Mutations in an antibody Fv designed against streptococcal YaaA

The site on YaaA, an S4 domain-containing protein from Streptococcus, mixes acidic and neutral polar side chains with scattered hydrophobic ones, mostly on loops and strands. A binder must cover the nonpolar surface while compensating each polar group that it strips of water. All structures and binding effects described here are computed predictions, not measurements.

Target sequence: MDYKLFDDYITLQSLLKDQGIIQTGGAVKQFLAQHTVLLNGTEENRRGKKLYRGDVIEIPGINTSISISSPSVDEMKEYQKDLIEKERLAKKIKELNKENKKQKTAIRFPGT

Starting Fv: VH: EVTLKESGPALVKPTQTLTLTCTFSGFSMSDGGDVVGWIRQPPGKALEWLANIWGNDRKQYNPSLKNRLTISKDTSKNQVVLTMTNMDPVDTATYYCARFKHGAFDVWGQGTMVTVSS VL: DIQMTQSPSSLSASVGDRVTITCLASEDIGRGLAWYQQKPGKAPKLLIYALDSLQSGVPSRFSGSGSGTDYTLTISSLQPEDFATYYCQQAKNLPSTFGGGTKVEIK

The two are predicted to dock like this:
């Protein structure tokens, strides 16, 4: 399996949750007690362990291997475009909320 | 079927550089989690891990030998190369390449005996 | 570095015997243990990985157990093809280290 890391890192707990291996952060302690987890070939049992691009996670008991990789140039461009649009929308909502506060009842936008 | 085979010189003089090639088949190192390692065994002695190389080009070296070892791969040829500098008679051993999976070496080459003597 | 101490260094046994080999780690290695079999002039063969997981094609008479620092390979009924040297290996920390070996000989 391949996990494309757009941020600086992901914790082991967050990776296991993102991959659907655990349902909640609370389940991670039991999972790590019951399963061997290997980080780059050595056992790792710390739920808060920071994982970086180039790291490989193995879980032999469920026959799972996760390679943490870099996004492609195109994937990173699309990610950056999405971040810029998200920020632009957040700015528009902030200005609209400021305008409504002056003149009319506030219009509530869906979360962003 | 996964196989690995070591090749290189059987005899090396002290101070020379040893170059060993591992040629493998039945898997490729295109996945970042594919791993080949090198292990040596002096005659009548225990196994000693030397280095691993990963499909994503991560390299791990035994710290006691780190300044003498270089590991590289050529994925298009299904080869891993180990170079060890400044060879000494105490480095006389059988050298193995092996696939690393689940924290262990699950498939081994037959080994190549390297003798270091003047 | 994690040191792995195997005992005994050698033993003599008969076909049908139950054989146990011990590996002591200098610190807690959790489930990061493997066992190998090696016959003279041959490469090692993986028997057990991740403490107690049997490698494909390995007979069920081989089993691994242990925790913390104390680990055991058990051969429930020794067969003629089991006369060999056995090594443990830890995969908890780098460098990965092996035990000194246990030679199992014909009595």
């Amino acid at each position: 399996m391949d996990y494309k890391l757009f941020d600086d890192y992901i914790t082991l707990q967050s990776l296991l949750k993102d991959q659907g291996i655990i349902q909640t952060g609370g389940a991670v302690k039991q999972f790590l007690a019951q399963h061997t987890v290997l980080l780059n070939g050595t056992e790792e049992n710390r739920r808060g362990k920071k994982l970086y691009r180039g790291d490989v996670i193995e879980i032999p008991g469920i026959n799972t291997s996760i390679s943490i990789s870099s996004p492609s140039v195109d994937e990173m461009k699309e990610y950056q475009k999405d971040l810029i649009e998200k920020e632009r929308l957040a700015k528009k909502i902030k200005e609209l909320n400021k305008e409504n506060k002056k003149q009319k009842t506030a219009i509530r936008f869906p979360g962003t | 079927e996964v196989t690995l085979k070591e090749s290189g010189p059987a005899l090396v003089k002290p101070t020379q550089t040893l170059t060993l090639t591992c040629t493998f088949s039945g898997f490729s190192m295109s996945d970042g989690g594919d791993v080949v390692g090198w292990i040596r065994q002096p005659p009548g002695k225990a196994l000693e891990w030397l280095a691993n190389i990963w499909g994503n080009d991560r390299k791990q070296y035994n710290p006691s030998l780190k300044n003498r070892l270089t590991i590289s791969k050529d994925t298009s040829k299904n080869q891993v190369v180990l170079t060890m500098t400044n060879m000494d008679p105490v480095d006389t051993a059988t050298y193995y390449c092996a696939r690393f999976k689940h924290g262990a070496f699950d498939v081994w080459g037959q080994g190549t005996m390297v003798t270091v003597s003047s | 570095d994690i040191q792995m101490t195997q005992s005994p260094s050698s033993l003599s046994a008969s076909v049908g015997d139950r054989v146990t080999i011990t590996c002591l780690a200098s610190e807690d290695i959790g489930r990061g243990l493997a066992w190998y079999q090696q016959k003279p002039g041959k490469a090692p063969k993986l028997l057990i990985y991740a403490l107690d997981s049997l490698q494909s094609g390995v007979p069920s008479r081989f089993s691994g157990s242990g925790s913390g620092t104390d680990y055991t390979l058990t051969i429930s009924s020794l067969q003629p093809e089991d006369f060999a040297t056995y090594y443990c290996q830890q995969a908890k920390n780098l460098p990965s280290t092996f035990g000194g070996g246990t030679k199992v000989e014909i009595k």

Binder residues are marked HC (heavy chain) or LC (light chain), and unmarked residues belong to the target. Numbering is sequential along each chain. Each mutant is made from the running best, initially the starting Fv, and compared with it.

In the model, LC Ala91→Lys appears to compromise binding severely. The alanine, in CDR-L3, forms a backbone-to-backbone hydrogen bond with target Glu43, and the mutant has no reliable bound structure. Main chains this close probably leave little room for a long, charged side chain. Alanine stays.

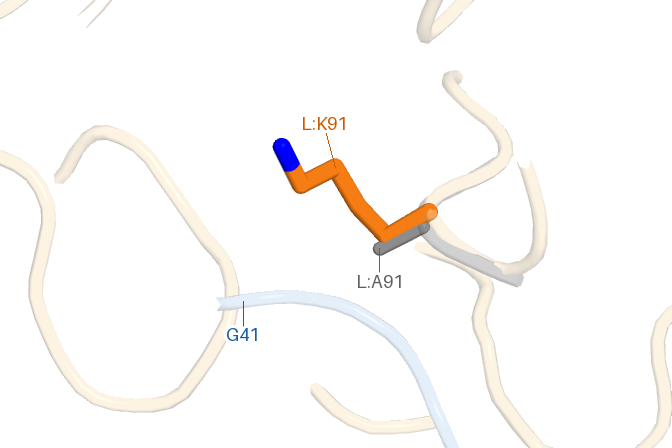
LC Ala91→Lys is overlaid on the earlier pose near target Gly41, with the old side chain gray, the new one orange and the target blue. The close-ups each come from a single predicted structure, whose polar contacts are dashed; the description keeps to bonds found in a majority of the models.

HC Trp54→Thr is predicted to be strongly unfavorable. The CDR-H2 tryptophan lies against target Asn40, Gly41 and Val56, whereas the threonine mutant cannot be placed with confidence. A small side chain presumably cannot replace the broad face of the indole, which is retained.

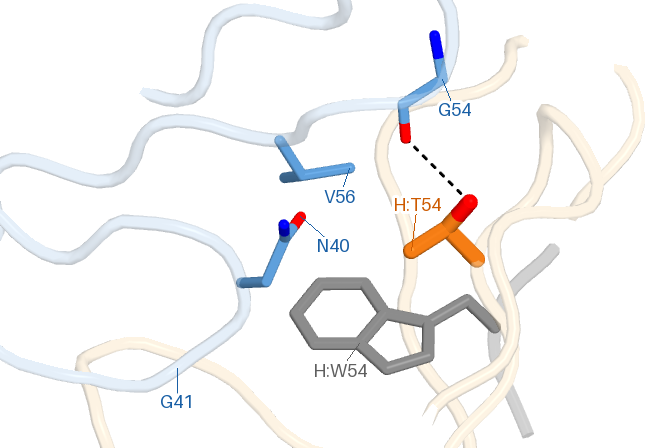
HC Trp54→Thr is shown with target Asn40, Gly41, Gly54 and Val56.

LC Gly32→Met, within CDR-L1, is expected to disfavor binding. The glycine backbone hydrogen-bonds to target Glu43, but with methionine the binding mode becomes uncertain. Added bulk may obstruct that close approach, and the mutation is dropped.

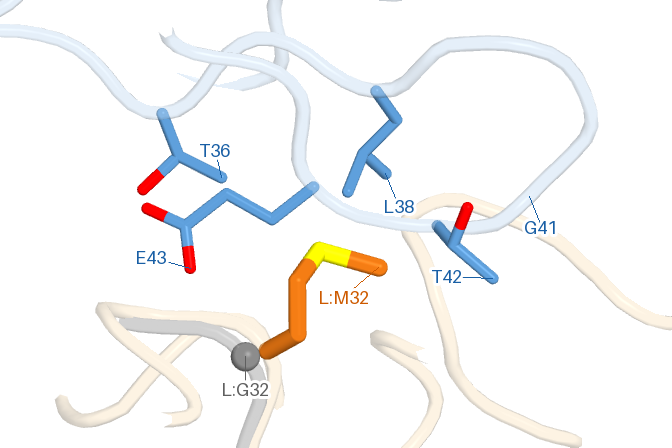
LC Gly32→Met is overlaid on the earlier pose beside target Thr36, Leu38 and Gly41 to Glu43.

By calculation, LC Arg31→Ser appears to weaken binding greatly. This CDR-L1 arginine rests against target Thr36 and hydrogen-bonds to it, while its backbone bonds to Glu43. The mutant yields no dependable complex, perhaps because serine is too short to cover Thr36. Arginine remains.

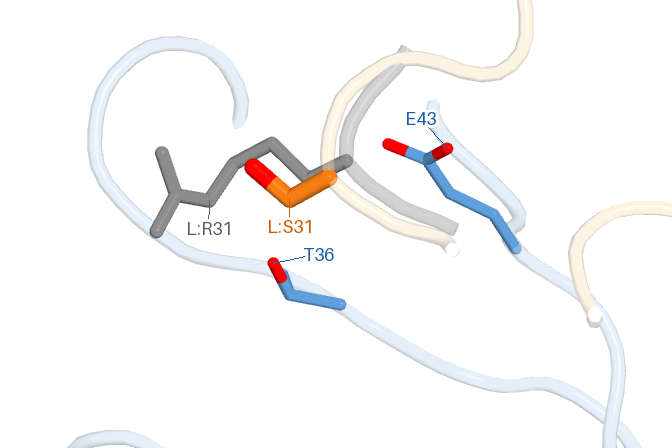
LC Arg31→Ser is overlaid on the earlier pose with target Thr36 and Glu43.

For HC His102→Phe, the prediction is strongly favorable. The CDR-H3 histidine contacts target Pro60 and hydrogen-bonds to Glu58 through both backbone and side chain. Phenylalanine keeps the backbone bond, loses the other, and lies against Glu58, Pro60 and Asn63. Wider packing by a ring that sheds water more easily seems to outweigh the lost bond. This mutant becomes the running best.

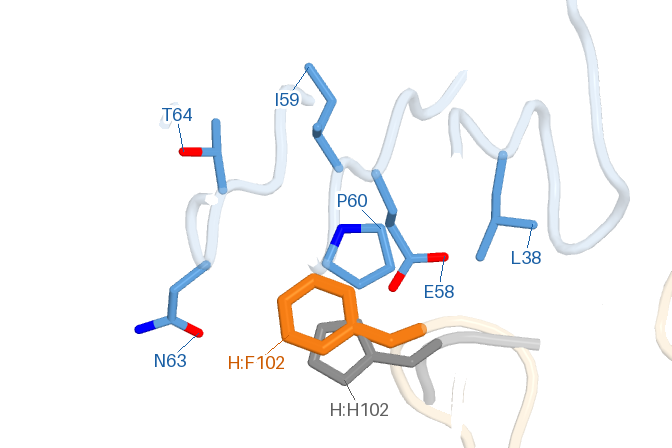
HC His102→Phe is shown among target residues including Glu58, Pro60 and Asn63.

LC Lys92→Tyr, in CDR-L3, is predicted to disfavor binding sharply. The lysine only grazes target Thr42, Glu43 and Asn45, yet the mutant has no trustworthy bound arrangement. Such light contacts do not explain the loss, although ring bulk or removal of positive charge near Glu43 could contribute. Lysine stays.

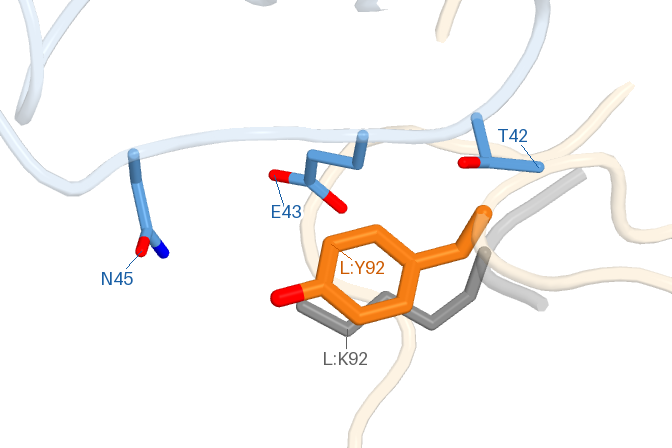
LC Lys92→Tyr is overlaid on the earlier pose near target Thr42, Glu43 and Asn45.

As modelled, HC Gly33→Thr appears neutral. In CDR-H1, threonine turns glancing contacts with target Val56, Ser65 and Ser67 into closer packing. Any gain may be offset by a cost in loop conformation, and the mutation is not carried forward.

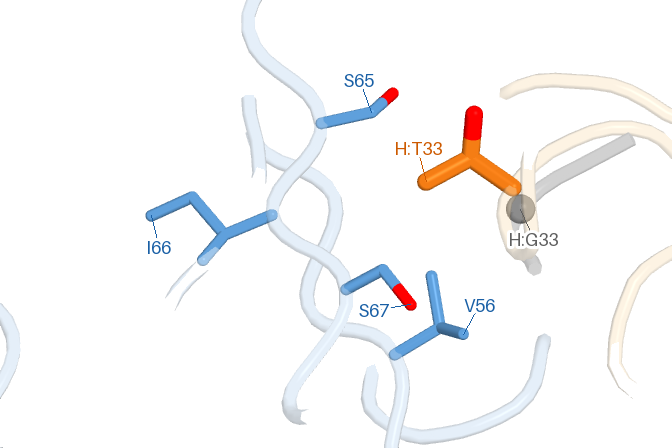
HC Gly33→Thr is shown with target Val56, Ser65, Ile66 and Ser67.

HC Gly32→Ala is computed to be favorable. Both residues make only marginal contact with target Val56 and Ser67, so the contacts do not account for the gain. Alanine allows fewer backbone conformations than glycine and may steady CDR-H1. It joins HC Phe102 in the running best.

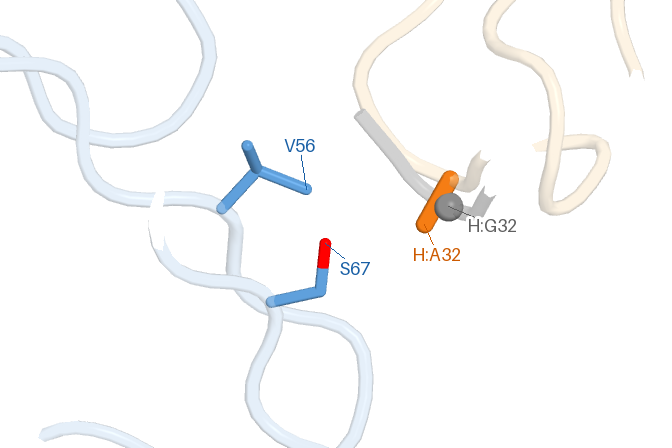
HC Gly32→Ala is shown beside target Val56 and Ser67.

LC Asn93→Gln, within CDR-L3, has a neutral influence on predicted binding. Extending the amide by a methylene leaves the faint contact with target Thr42 as it was. Asparagine is kept.

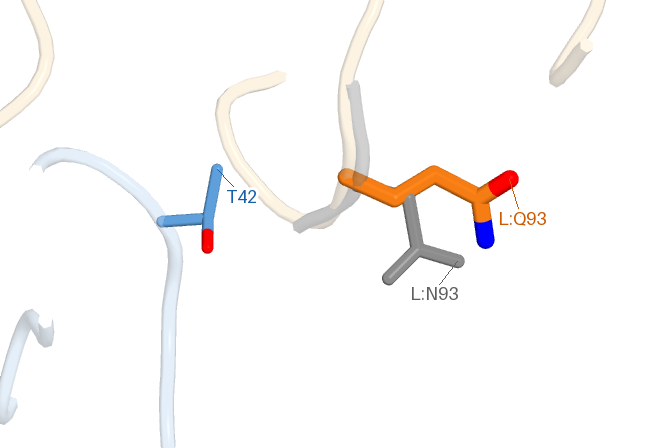
LC Asn93→Gln is shown near target Thr42.

In the computation, HC Trp54→Tyr appears to compromise binding. Tyrosine still lies against target Asn40 and Val56 and adds hydrogen bonds to the backbone of Asn40 and Gly41, but it loses the packing against Gly41. Taken with the threonine mutant, this suggests that broad coverage matters more here than extra polar bonds. Tryptophan remains.

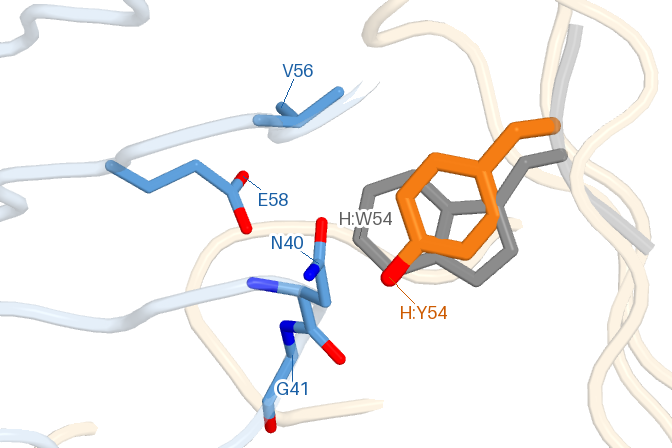
HC Trp54→Tyr is shown with target Asn40, Gly41, Val56 and Glu58.

HC Arg58→Lys has essentially no predicted effect. Like the CDR-H2 arginine, lysine contacts target Asn40 and hydrogen-bonds to the Gly54 backbone, but it lacks the salt bridge to Asp55. That ion pair seems dispensable, possibly because water competes well for both charges. The running best keeps arginine.

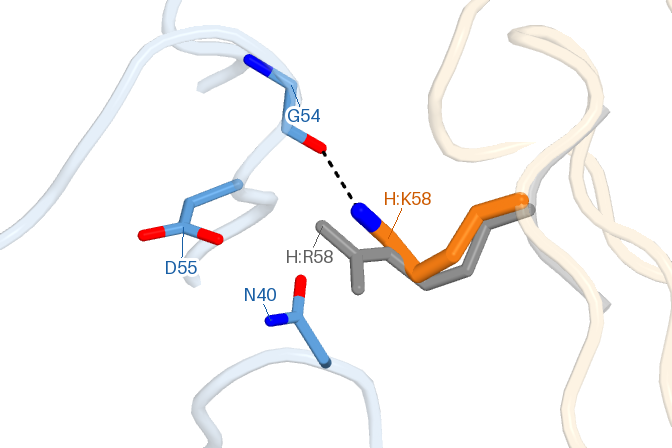
HC Arg58→Lys is shown with target Asn40, Gly54 and Asp55.

LC Lys92→Arg is expected to leave binding about the same. Either residue skims target Thr42, Glu43 and Asn45. The contrast with tyrosine suggests that a flexible, positive side chain suits this spot near an acidic residue. The mutation is not adopted.

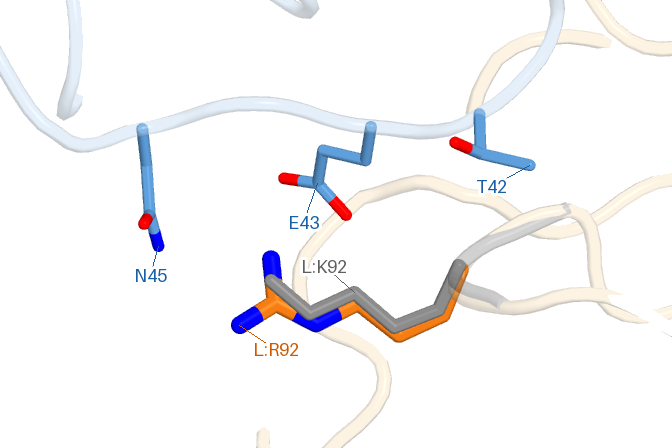
LC Lys92→Arg is shown beside target Thr42, Glu43 and Asn45.

In the model, LC Ser96→Leu appears to boost binding. The CDR-L3 serine has no consistent contact with the target, whereas leucine just reaches Thr42. So slight a contact is an incomplete explanation, and leucine may also fill space that supports the loop. It enters the running best alongside HC Ala32 and HC Phe102.

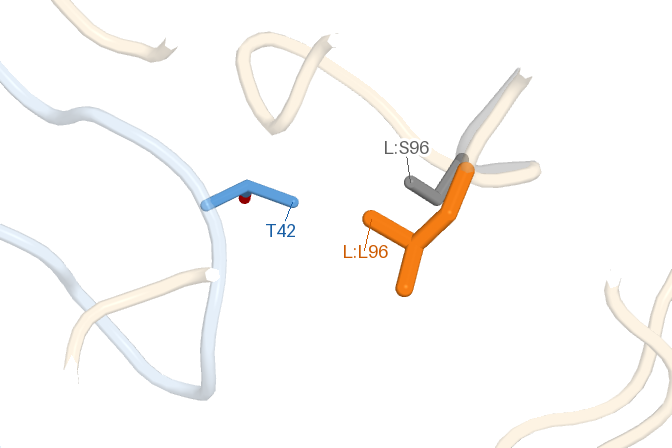
LC Ser96→Leu is shown near target Thr42.

For LC Asn93→Leu, the prediction is no appreciable effect. Leucine, like asparagine and glutamine, only brushes target Thr42, so side-chain polarity seems to matter little here. Asparagine again stays.

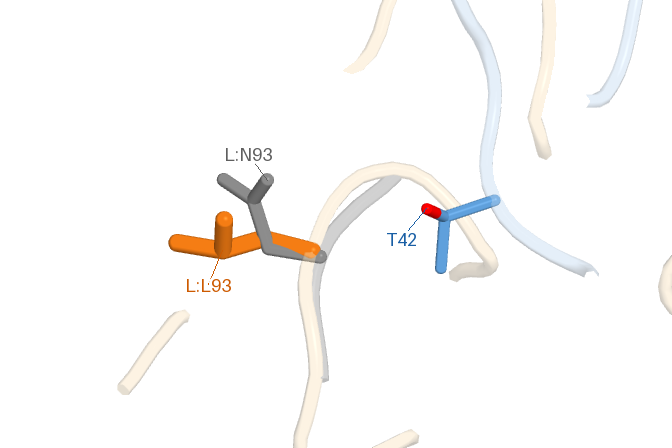
LC Asn93→Leu is shown beside target Thr42.

LC Arg31→Tyr is predicted to disfavor binding. In the running best, the arginine lies along target Gln34 and Thr36 and hydrogen-bonds to the latter. Tyrosine preserves the Thr36 packing and the backbone bond to Glu43, but trades the Gln34 contact and Thr36 hydrogen bond for packing against Ala33 and a bond to its backbone. A rigid, neutral ring may suit this polar surface less well than a long, flexible cation. Arginine is retained.

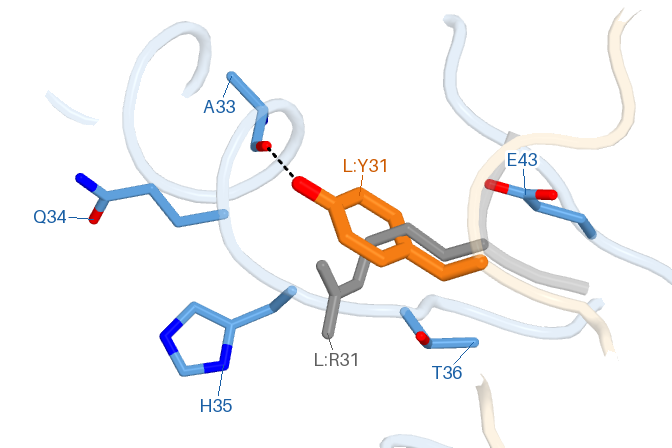
LC Arg31→Tyr is shown with target Ala33 to Thr36 and Glu43.

By calculation, LC Arg31→Lys appears neutral. Lysine loses the hydrogen bond to target Thr36 but maintains the packing along Gln34 and Thr36 and the backbone bond to Glu43. With the serine and tyrosine results, this points to reach and positive charge as more important than that side-chain bond. The running best is unchanged.

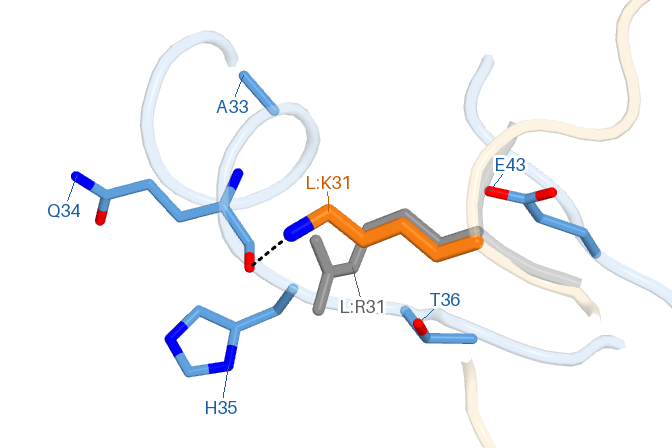
LC Arg31→Lys is shown with target Ala33 to Thr36 and Glu43.

LC Tyr49→Phe is computed to make little difference. Either ring at this framework position rests on target Pro60, which suggests that the hydroxyl contributes little. Tyrosine stays.

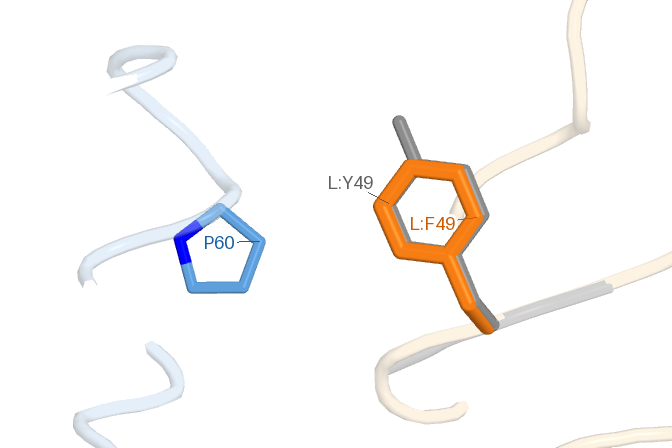
LC Tyr49→Phe is shown beside target Pro60.

The best design overall carries HC Gly32→Ala, HC His102→Phe and LC Ser96→Leu. It ranks far above the starting Fv in predicted binding, and its interface is modelled with confidence.

Final Fv: VH: EVTLKESGPALVKPTQTLTLTCTFSGFSMSDAGDVVGWIRQPPGKALEWLANIWGNDRKQYNPSLKNRLTISKDTSKNQVVLTMTNMDPVDTATYYCARFKFGAFDVWGQGTMVTVSS VL: DIQMTQSPSSLSASVGDRVTITCLASEDIGRGLAWYQQKPGKAPKLLIYALDSLQSGVPSRFSGSGSGTDYTLTISSLQPEDFATYYCQQAKNLPLTFGGGTKVEIK

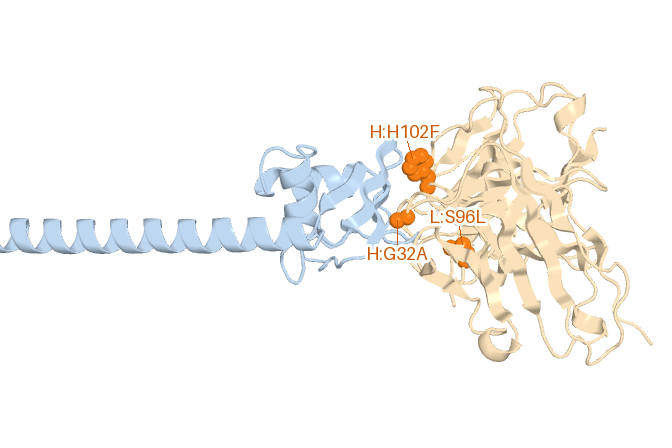
The final complex is shown with the target pale blue, the binder pale orange and the side chains that differ from the start as orange spheres.

Against this target, the predictions favor a broad aromatic at HC 54, best served by tryptophan, over Asn40, Gly41 and Val56, and a nonpolar ring at HC 102 against Glu58, Pro60 and Asn63. Tyrosine or phenylalanine at LC 49 also covers Pro60. Long, positive side chains suit LC 31, along Gln34 and Thr36, and LC 92, near Glu43, while arginine and lysine serve about equally at HC 58. Small residues are preferred at LC 32 and LC 91, whose backbones bond to Glu43. At the margins of contact, alanine at HC 32 and leucine at LC 96 help, and LC 93 is tolerant. HC Asn56, HC Gln60, HC Phe100, LC Ala50 and LC Leu94 also line the modelled interface, but their preferences are untested.

The predictions argue against bulky residues where the light-chain backbone meets Glu43 at LC 32 and LC 91, against a smaller side chain at HC 54, and against exchanging the flexible cations at LC 31 and LC 92 for the neutral residues tried. They also caution against giving up packing for extra hydrogen bonds.